# Mutating a nanobody against a Eubacteriales phosphoglucomutase

The target was a phosphoglucomutase from Eubacteriales, possibly a single domain of it.

Target sequence: MFVEKLNKKPSGVYIIEEEKDIVNGIWEGFLDHDNVNHQSISIYTEPKFTGEKVDNYFISTPSETPWKTHLKVFSKSEKIYIVYETTGDQVEAEDINSINQRFDDYRENGVIDGGYFIRDGDM

Starting nanobody: QVQLQESGGGLVQAGGSLRLSCAASGNTSSIFIMGWYRQAPGKEREFVAGILSTLTNYADSVKGRFTISRDNAKNTVYLQMNSLKPEDTAVYYCAATLRGDPGQYWGQGTQVTVSS

Predicted starting complex, target first:
Amino acid sequence: MFVEKLNKKPSGVYIIEEEKDIVNGIWEGFLDHDNVNHQSISIYTEPKFTGEKVDNYFISTPSETPWKTHLKVFSKSEKIYIVYETTGDQVEAEDINSINQRFDDYRENGVIDGGYFIRDGDM
Amino acid sequence: QVQLQESGGGLVQAGGSLRLSCAASGNTSSIFIMGWYRQAPGKEREFVAGILSTLTNYADSVKGRFTISRDNAKNTVYLQMNSLKPEDTAVYYCAATLRGDPGQYWGQGTQVTVSS
């Protein structure tokens, strides 16, 4: 499923919560959105900042994509809920290429519909 | 670092109301999330209510009876507790999560006792 990108806000922030599954005491991965305020990251064992606070985690940022945020979280809970602030997502070349690919797919498989698409068996 | 001071606890009959206050001092500009927890004798501390900006959340056992609110000018968070039940008897703690700090800060607690 495509995760919808967040438009950059000129002022203010989005507040995001992501549910993650702990497997063998660990969840490791990237947050869904970019430009996360690392100081706003707060992790809980129940949704909407309830349950127990999880404080055993590490934050990192890839040098080549500094707008992305990676976490490694340790918890005995089956699920965790990561709350954070973001100003919105970075537009990347792959986002544009993905749009073009979907247009190409539509043109090849559906754009002919209703026009003069020649179906097998038309005589 | 922040210091949290609760007040407003006491003895009240079932069906009554109390309003708890939590005044924050110190590095209050770093406060991100504030909330209330409670601990009854012999039980683990449990979440009651929390506030993040304008977002609020409540434990199921208090929804519709308790209201959390925040006065940013006074750096104070309130818990309005209505329709109190004996099961609400506990020490109530204020908690704060600061930006950039993975832990939580706690007040000393205030006793709430609801008599039947």
């Amino acid at each position: 499923m495509f995760v919808e990108k967040l438009n950059k806000k000129p002022s203010g922030v989005y507040i995001i919560e992501e549910e993650k599954d702990i497997v063998n005491g660990i969840w490791e991965g990237f947050l869904d959105h970019d430009n996360v305020n690392h100081q706003s990251i707060s992790i809980y064992t129940e949704p909407k900042f309830t349950g127990e606070k999880v404080d055993n985690y590490f934050i990192s940022t890839p040098s080549e994509t500094p707008w992305k945020t990676h976490l490694k979280v340790f918890s005995k809970s089956e699920k965790i809920y990561i709350v954070y602030e973001t100003t919105g997502d970075q537009v990347e070349a792959e986002d544009i290429n993905s749009i073009n690919q979907r247009f190409d797919d539509y043109r090849e498989n559906g754009v002919i519909d209703g026009g003069y698409f020649i179906r097998d068996g038309d005589m | 670092q922040v210091q949290l001071q609760e007040s407003g606890g006491g003895l009240v009959q079932a069906g009554g109301s109390l309003r708890l206050s939590c005044a924050a001092s110190g590095n209050t500009s770093s406060i991100f999330i504030m909330g209330w927890y409670r601990q009854a004798p012999g039980k683990e501390r449990e979440f009651v209510a929390g506030i993040l900006s304008t977002l609020t959340n409540y434990a199921d056992s208090v929804k519709g009876r308790f209201t959390i609110s925040r006065d940013n000018a006074k750096n104070t968070v309130y818990l309005q507790m209505n329709s109190l039940k004996p099961e609400d008897t506990a020490v109530y703690y204020c908690a704060a999560t600061l930006r950039g700090d993975p832990g939580q800060y706690w007040g000393q607690g205030t006793q709430v006792t609801v008599s039947s």

The site comprised target strand residues I15, S42, Y44, Y57, V83 and E85, and loop residues Q39, S40, I41, K48, F49, T50, K53 and D55. Numbering runs sequentially along each chain, not by an antibody scheme. No experiment stands behind these structures or outcomes; all are predictions.

At the start, the binder's CDR1 lay against target S40, S42, Y44, F49 and E85. CDR2 covered target I15 and K48 to T50, with framework F47 alongside, while CDR3 reached target Q39, Y44, K53, D55, Y57 and E85. Each trial mutated the running best, initially this design.

## Trial 1: F32D and N57F

Of the starting design and the F32D/N57F variant, the better predicted binder was the starting design, by far. In CDR1, F32 had rested against target S40, S42 and E85. In CDR2, N57 had touched target K48, F49 and T50 and hydrogen-bonded to the K48 backbone.

The variant could not be placed reliably. Aspartate may have been repelled by target E85, and a phenylalanine side chain cannot hydrogen-bond as asparagine did, but the two effects were not separated.

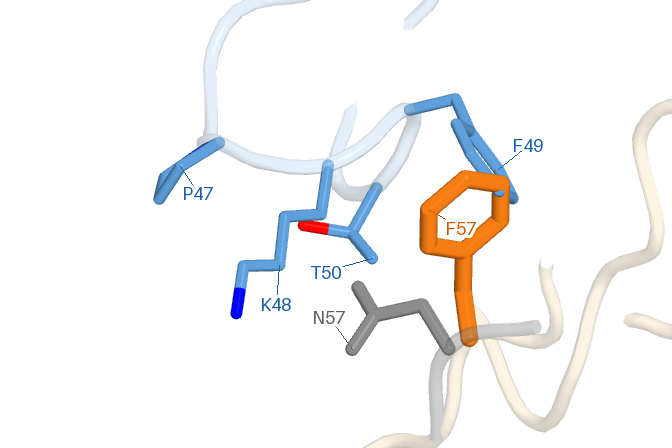
N57F laid onto the earlier pose, with the old side chain gray, the new one orange, and target P47, K48, F49 and T50 blue. Here and below, any dashes link polar atoms that lie close in one sampled model; the description keeps to bonds found in a majority of the models.

## Trial 2: L52A

Mutated by L52A, the binder was predicted to bind less strongly. L52 in CDR2 had nestled against target I15 and F49, and the alanine variant found no dependable binding position. A methyl group was probably too small to cover this hydrophobic patch. The starting design stayed.

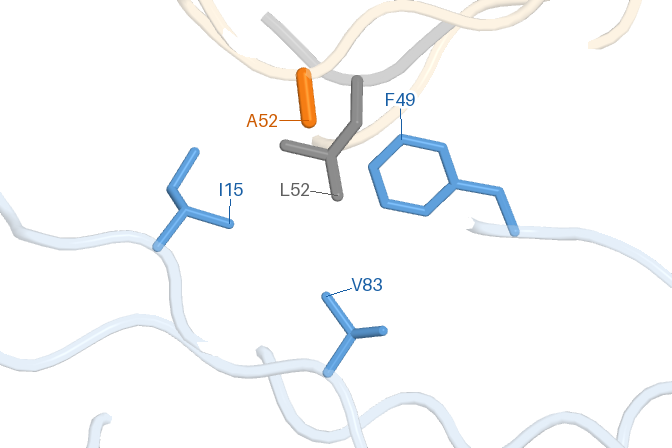
L52A beside target I15, F49 and V83.

## Trial 3: I51L and S53R

The CDR2 mutations I51L and S53R seemed to help predicted binding. Binder position 51 only grazed target F49, before and after. S53 had hardly reached target I15, whereas R53 lay against it and formed a salt bridge with target E85. That suggested arginine was the larger contributor, though neither mutation was tested alone. Both were carried forward.

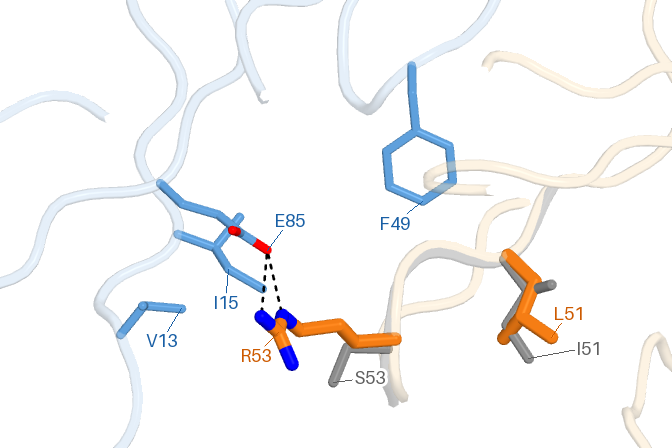
S53R and I51L with target V13, I15, F49 and E85.

## Trial 4: T97D, L98V and Q104M

With T97D, L98V and Q104M in CDR3, the binder was expected to bind more avidly. D97 kept threonine's hydrogen bond to target Y44, added one to target S42, and formed a salt bridge with target K53. M104 settled against that lysine, which Q104 had only brushed, and V98 just reached it.

Elsewhere, binder F32 gained packing against target S42 and V83. A backbone hydrogen bond to target K53 passed from binder P102 to D101, and P102 left target Y57. Pairing the lysine's charge while covering its hydrocarbon stem plausibly explained the gain. All three mutations were kept.

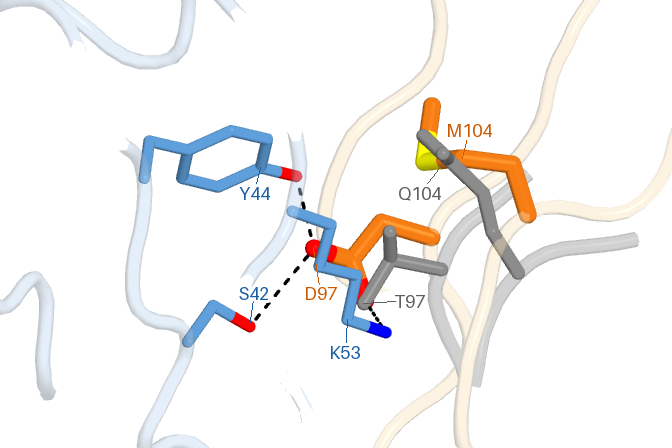
T97D and Q104M with target S42, Y44 and K53.

## Trial 5: L51I, D97T and R99Y

Together, L51I, D97T and R99Y appeared detrimental to modelled binding. Binder position 51 stayed marginal. T97 held on to target Y44 but lost aspartate's links to target S42 and K53. In CDR3, Y99 replaced arginine's salt bridge to target E85 with a hydrogen bond and packing, and G103 lost its backbone bond to target D55. Giving up two charge pairs was a likely cost. The running best stood.

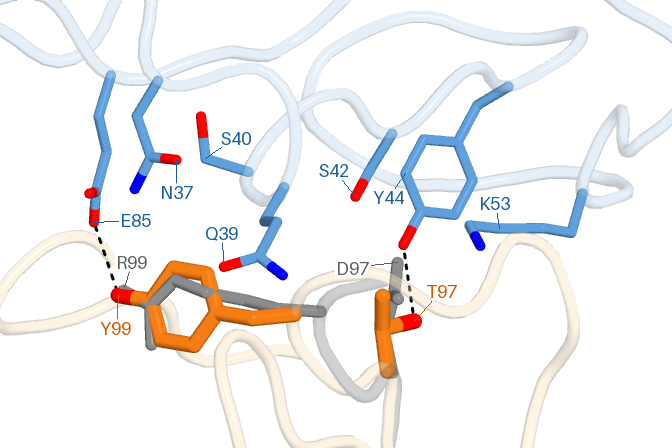
R99Y and D97T with target Q39, S40, S42, Y44, K53 and E85.

## Trial 6: D97E

Following D97E, the target was predicted to be bound far worse than by the running best. D97 had linked target S42, Y44 and K53, whereas the glutamate variant gave no trustworthy complex and was dropped. The charge was unchanged, so the extra methylene probably carried the carboxylate out of alignment with its partners.

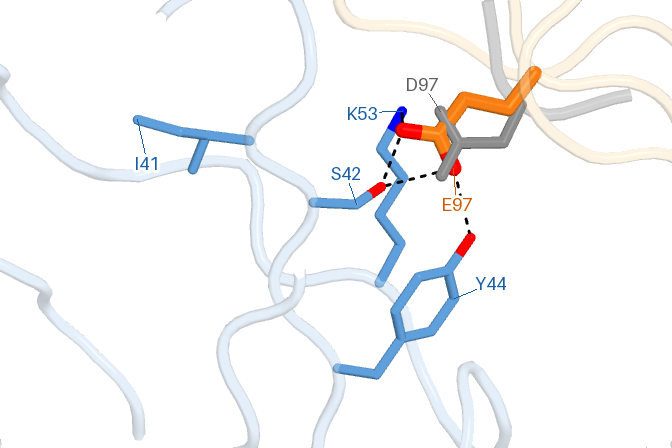
D97E among target I41, S42, Y44 and K53.

## Trial 7: I33M and R99F

Between the running best and the I33M/R99F variant, the computed advantage lay heavily with the running best. I33 in CDR1 had sat against target Y44 and F49, while R99 had touched target Q39 and S40 and paired with E85. The variant's placement was uncertain. Phenylalanine cannot form that salt bridge, and flexible methionine may fit the aromatic rings less well than isoleucine; either could have been responsible.

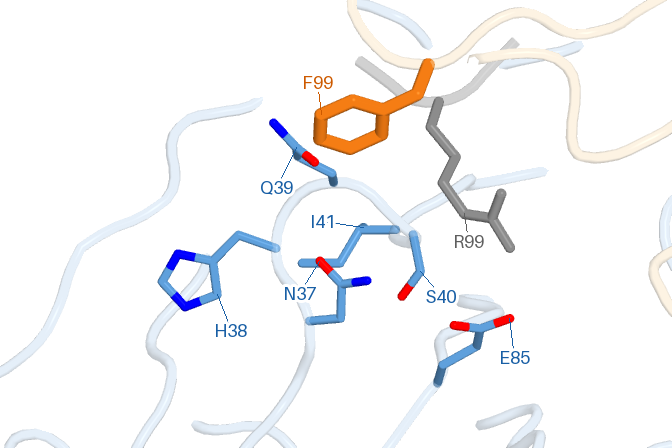
R99F near target N37 to I41 and E85.

## Trial 8: T28I, D97T and M104E

Carrying T28I, D97T and M104E, the binder was predicted to bind much less strongly. Position 28 in CDR1 made no lasting contact either way. T97 lost the hydrogen bond to target S42 and the salt bridge to target K53. E104 still lay against that lysine but formed no salt bridge, so moving the negative charge there apparently did not compensate. None of the three was kept.

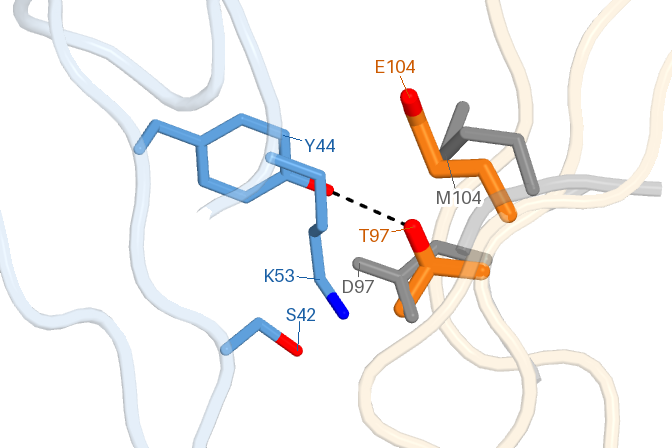
D97T and M104E with target S42, Y44 and K53.

## Trial 9: M104W

M104W appeared severely detrimental to predicted binding. Methionine had leaned on target K53, and with tryptophan no convincing bound arrangement emerged. The rigid indole may have been too bulky for a space that a slender chain could occupy. M104 stayed.

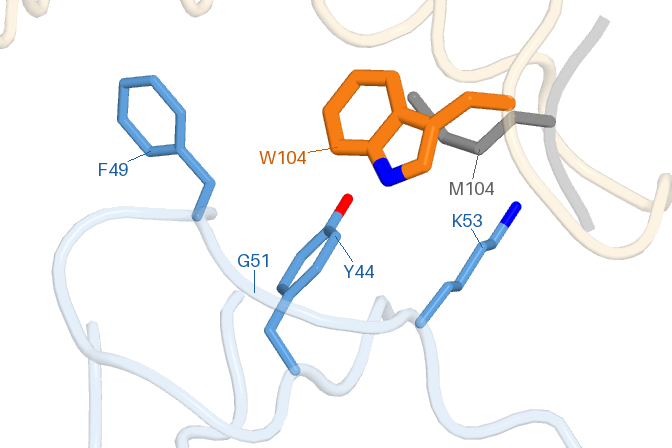
M104W beside target Y44, F49, G51 and K53.

## Trial 10: G100Y

After G100Y, modelled binding was far worse than for the running best. G100 in CDR3 had made a backbone-to-backbone hydrogen bond with target Q39; tyrosine touched that residue but lost the bond. Glycine permits backbone angles that other residues disfavor, and the loop may have depended on this. G100 was retained.

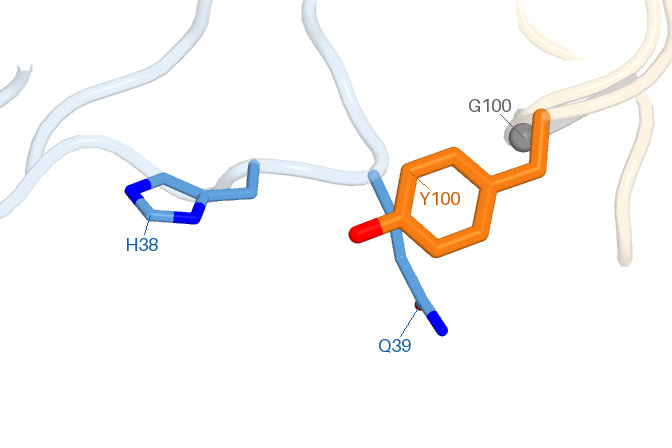
G100Y next to target H38 and Q39.

## Trial 11: R53Y

Of the running best and the R53Y variant, the better predicted binder was the variant. Arginine had touched target V13 and I15 and formed a salt bridge with E85. Tyrosine kept all three partners, now hydrogen-bonding to the glutamate, and extended to target I118 and M123. Binder T54 and L55 also gained contact with target D122 and Y116, respectively. Broader packing seemingly outweighed the lost charge pair, and Y53 was carried forward.

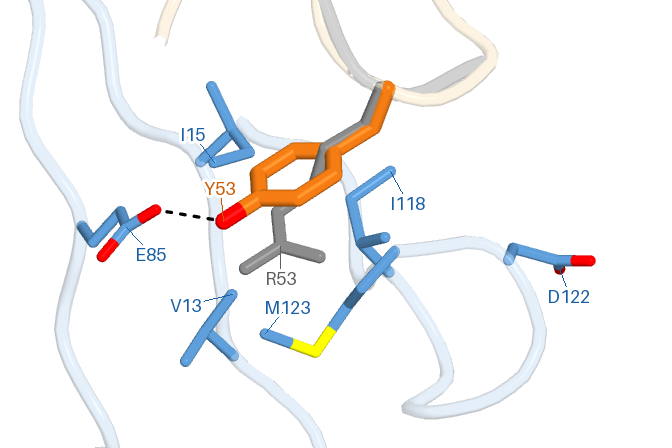
R53Y, with the old binder laid onto the new pose, among target V13, I15, E85, I118, D122 and M123.

## Trial 12: P102V

Mutated by P102V in CDR3, the binder was expected to bind less strongly. Both side chains rested on target D55, so the local contacts did not explain the result. Farther away, binder Y53 lost touch with target V13, hinting at a small shift in how the binder sat. Proline was kept.

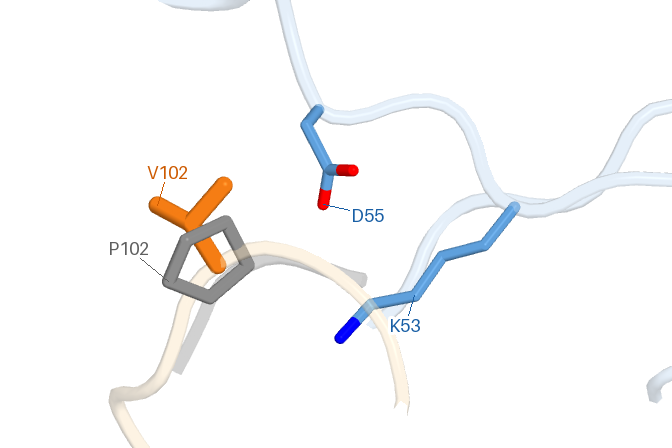
P102V with target K53 and D55.

## Trial 13: D97T and R99Y

The D97T and R99Y pair seemed to hurt predicted binding badly. D97 and R99 had formed salt bridges with target K53 and E85, respectively, and without them the variant had no reliable placement. The direction agreed with trial 5, though again the two mutations could not be weighed separately. The running best was unchanged.

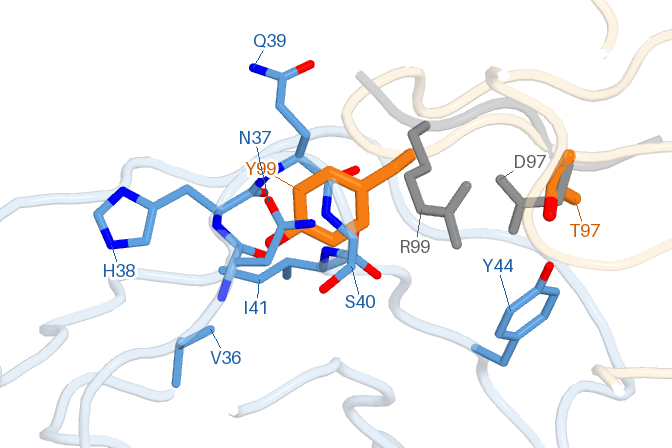
R99Y and D97T laid onto the earlier pose, with target V36 to I41 and Y44.

## Trial 14: Y53R and R99P

With Y53R and R99P, the binder was predicted to bind more avidly. R53 regained its salt bridge to target E85, while CDR2 gave up its wider packing. P99 sat against target Q39 and S40, without arginine's link to E85. Binder V98 gained a backbone hydrogen bond to target K53, and G100 lost its bond to target Q39.

This variant differed from the trial 4 design only by R99P and surpassed that design's successor, which pointed to proline as the useful change. It may have stiffened CDR3 in a suitable shape. Both mutations were carried forward.

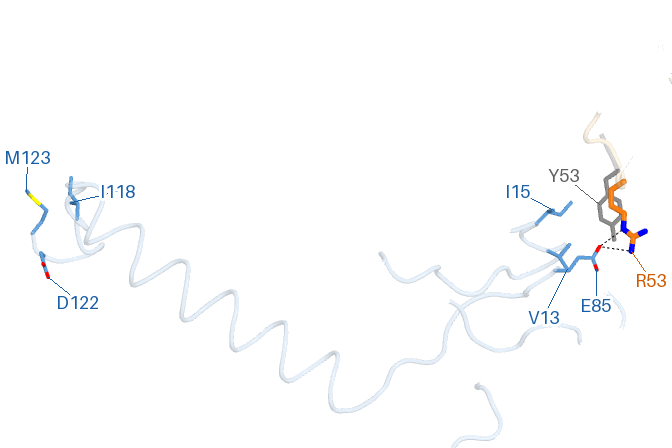
Y53R with target V13, I15, E85, I118, D122 and M123.

## Trial 15: G50L and N57P

G50L with N57P, both in CDR2, appeared highly detrimental to computed binding. G50 had skimmed target F49, and N57 had hydrogen-bonded to the backbone of target K48. The variant yielded no credible complex and was discarded. Proline cannot reproduce that bond, and leucine may have crowded target F49.

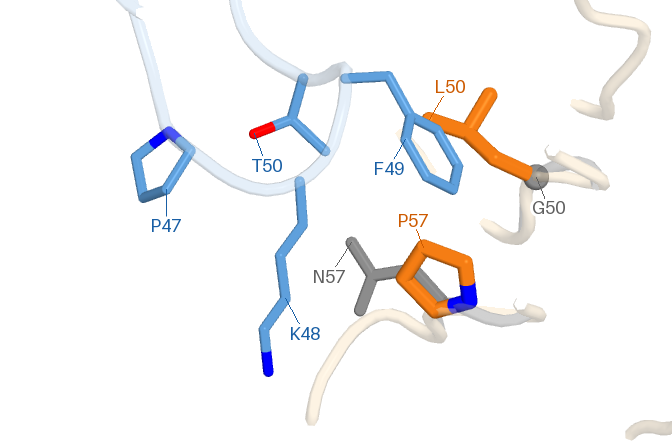
N57P and G50L laid onto the earlier pose, with target P47, K48, F49 and T50.

## Trial 16: T54S and P102V

Following T54S and P102V, the target was predicted to be bound about as well as by the running best. Neither residue at CDR2 position 54 made a persistent contact. V102 lay against target D55, which proline now only brushed. Valine had been unfavorable in trial 12, so its effect may have depended on the surrounding sequence, including T54S. Neither mutation was adopted.

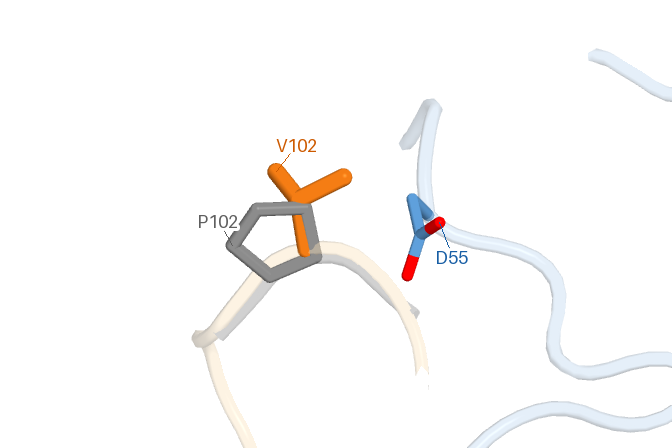
P102V beside target D55.

## Trial 17: P99Y and G103N

P99Y with G103N appeared strongly detrimental to predicted binding. Y99 kept contact with target Q39 and S40 and added a hydrogen bond to E85, while binder G100 recovered its bond to target Q39. However, N103 lost glycine's backbone hydrogen bonds to target K53 and D55, and V98 lost its own to that lysine. The disturbed CDR3 backbone probably cost more than the new contacts returned, although neither mutation was isolated.

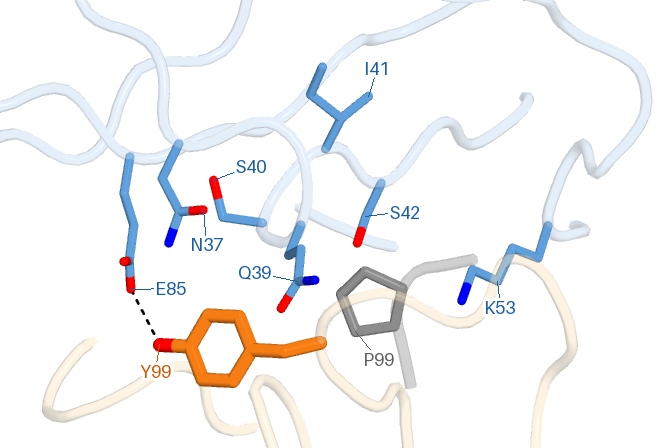
P99Y with target Q39, S40, S42, K53 and E85.

## The resulting design

The best design overall came from trial 14 and was predicted to bind far better than the start. It carried I51L, S53R, T97D, L98V, R99P and Q104M, and its interface was modelled with confidence.

Final sequence: QVQLQESGGGLVQAGGSLRLSCAASGNTSSIFIMGWYRQAPGKEREFVAGLLRTLTNYADSVKGRFTISRDNAKNTVYLQMNSLKPEDTAVYYCAADVPGDPGMYWGQGTQVTVSS

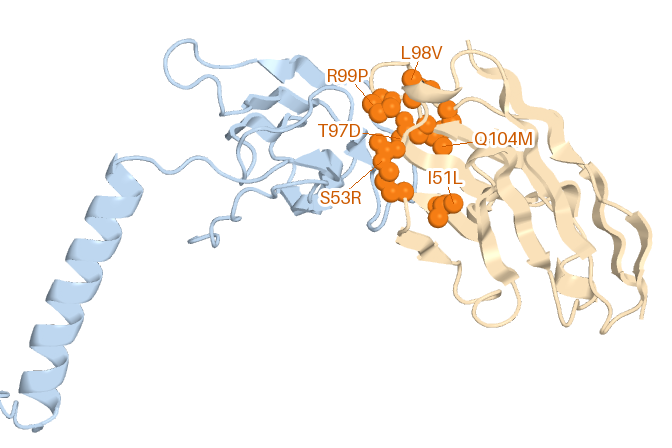
The final complex, with the target pale blue, the binder pale orange, and side chains that differ from the start as orange spheres.

## What this target wants from a binder

The predictions favored a CDR3 built around target K53. Binder D97 paired with that lysine and hydrogen-bonded to target S42 and Y44, flexible M104 lay alongside, and the backbones of V98, D101 and G103 added hydrogen bonds. Proline was favored at binder position 99 and glycine at 100.

Target I15, Y44 and F49 were covered by the aliphatic binder residues I33, L52 and L55, flanked by aromatic F32 and by N57 bonding to the target backbone. Binder position 53 suited a large side chain reaching both target I15 and E85. Tyrosine beat arginine there alongside R99 but was never tried with P99.

The predictions argued against shrinking binder L52, lengthening D97, or placing bulky aromatics at 100 or 104, and valine at 102 offered no gain. Variants with threonine at 97, an aromatic at 99, or replacements of F32, I33, G50, N57 or G103 also fared poorly, though those mutations were tested only in combinations.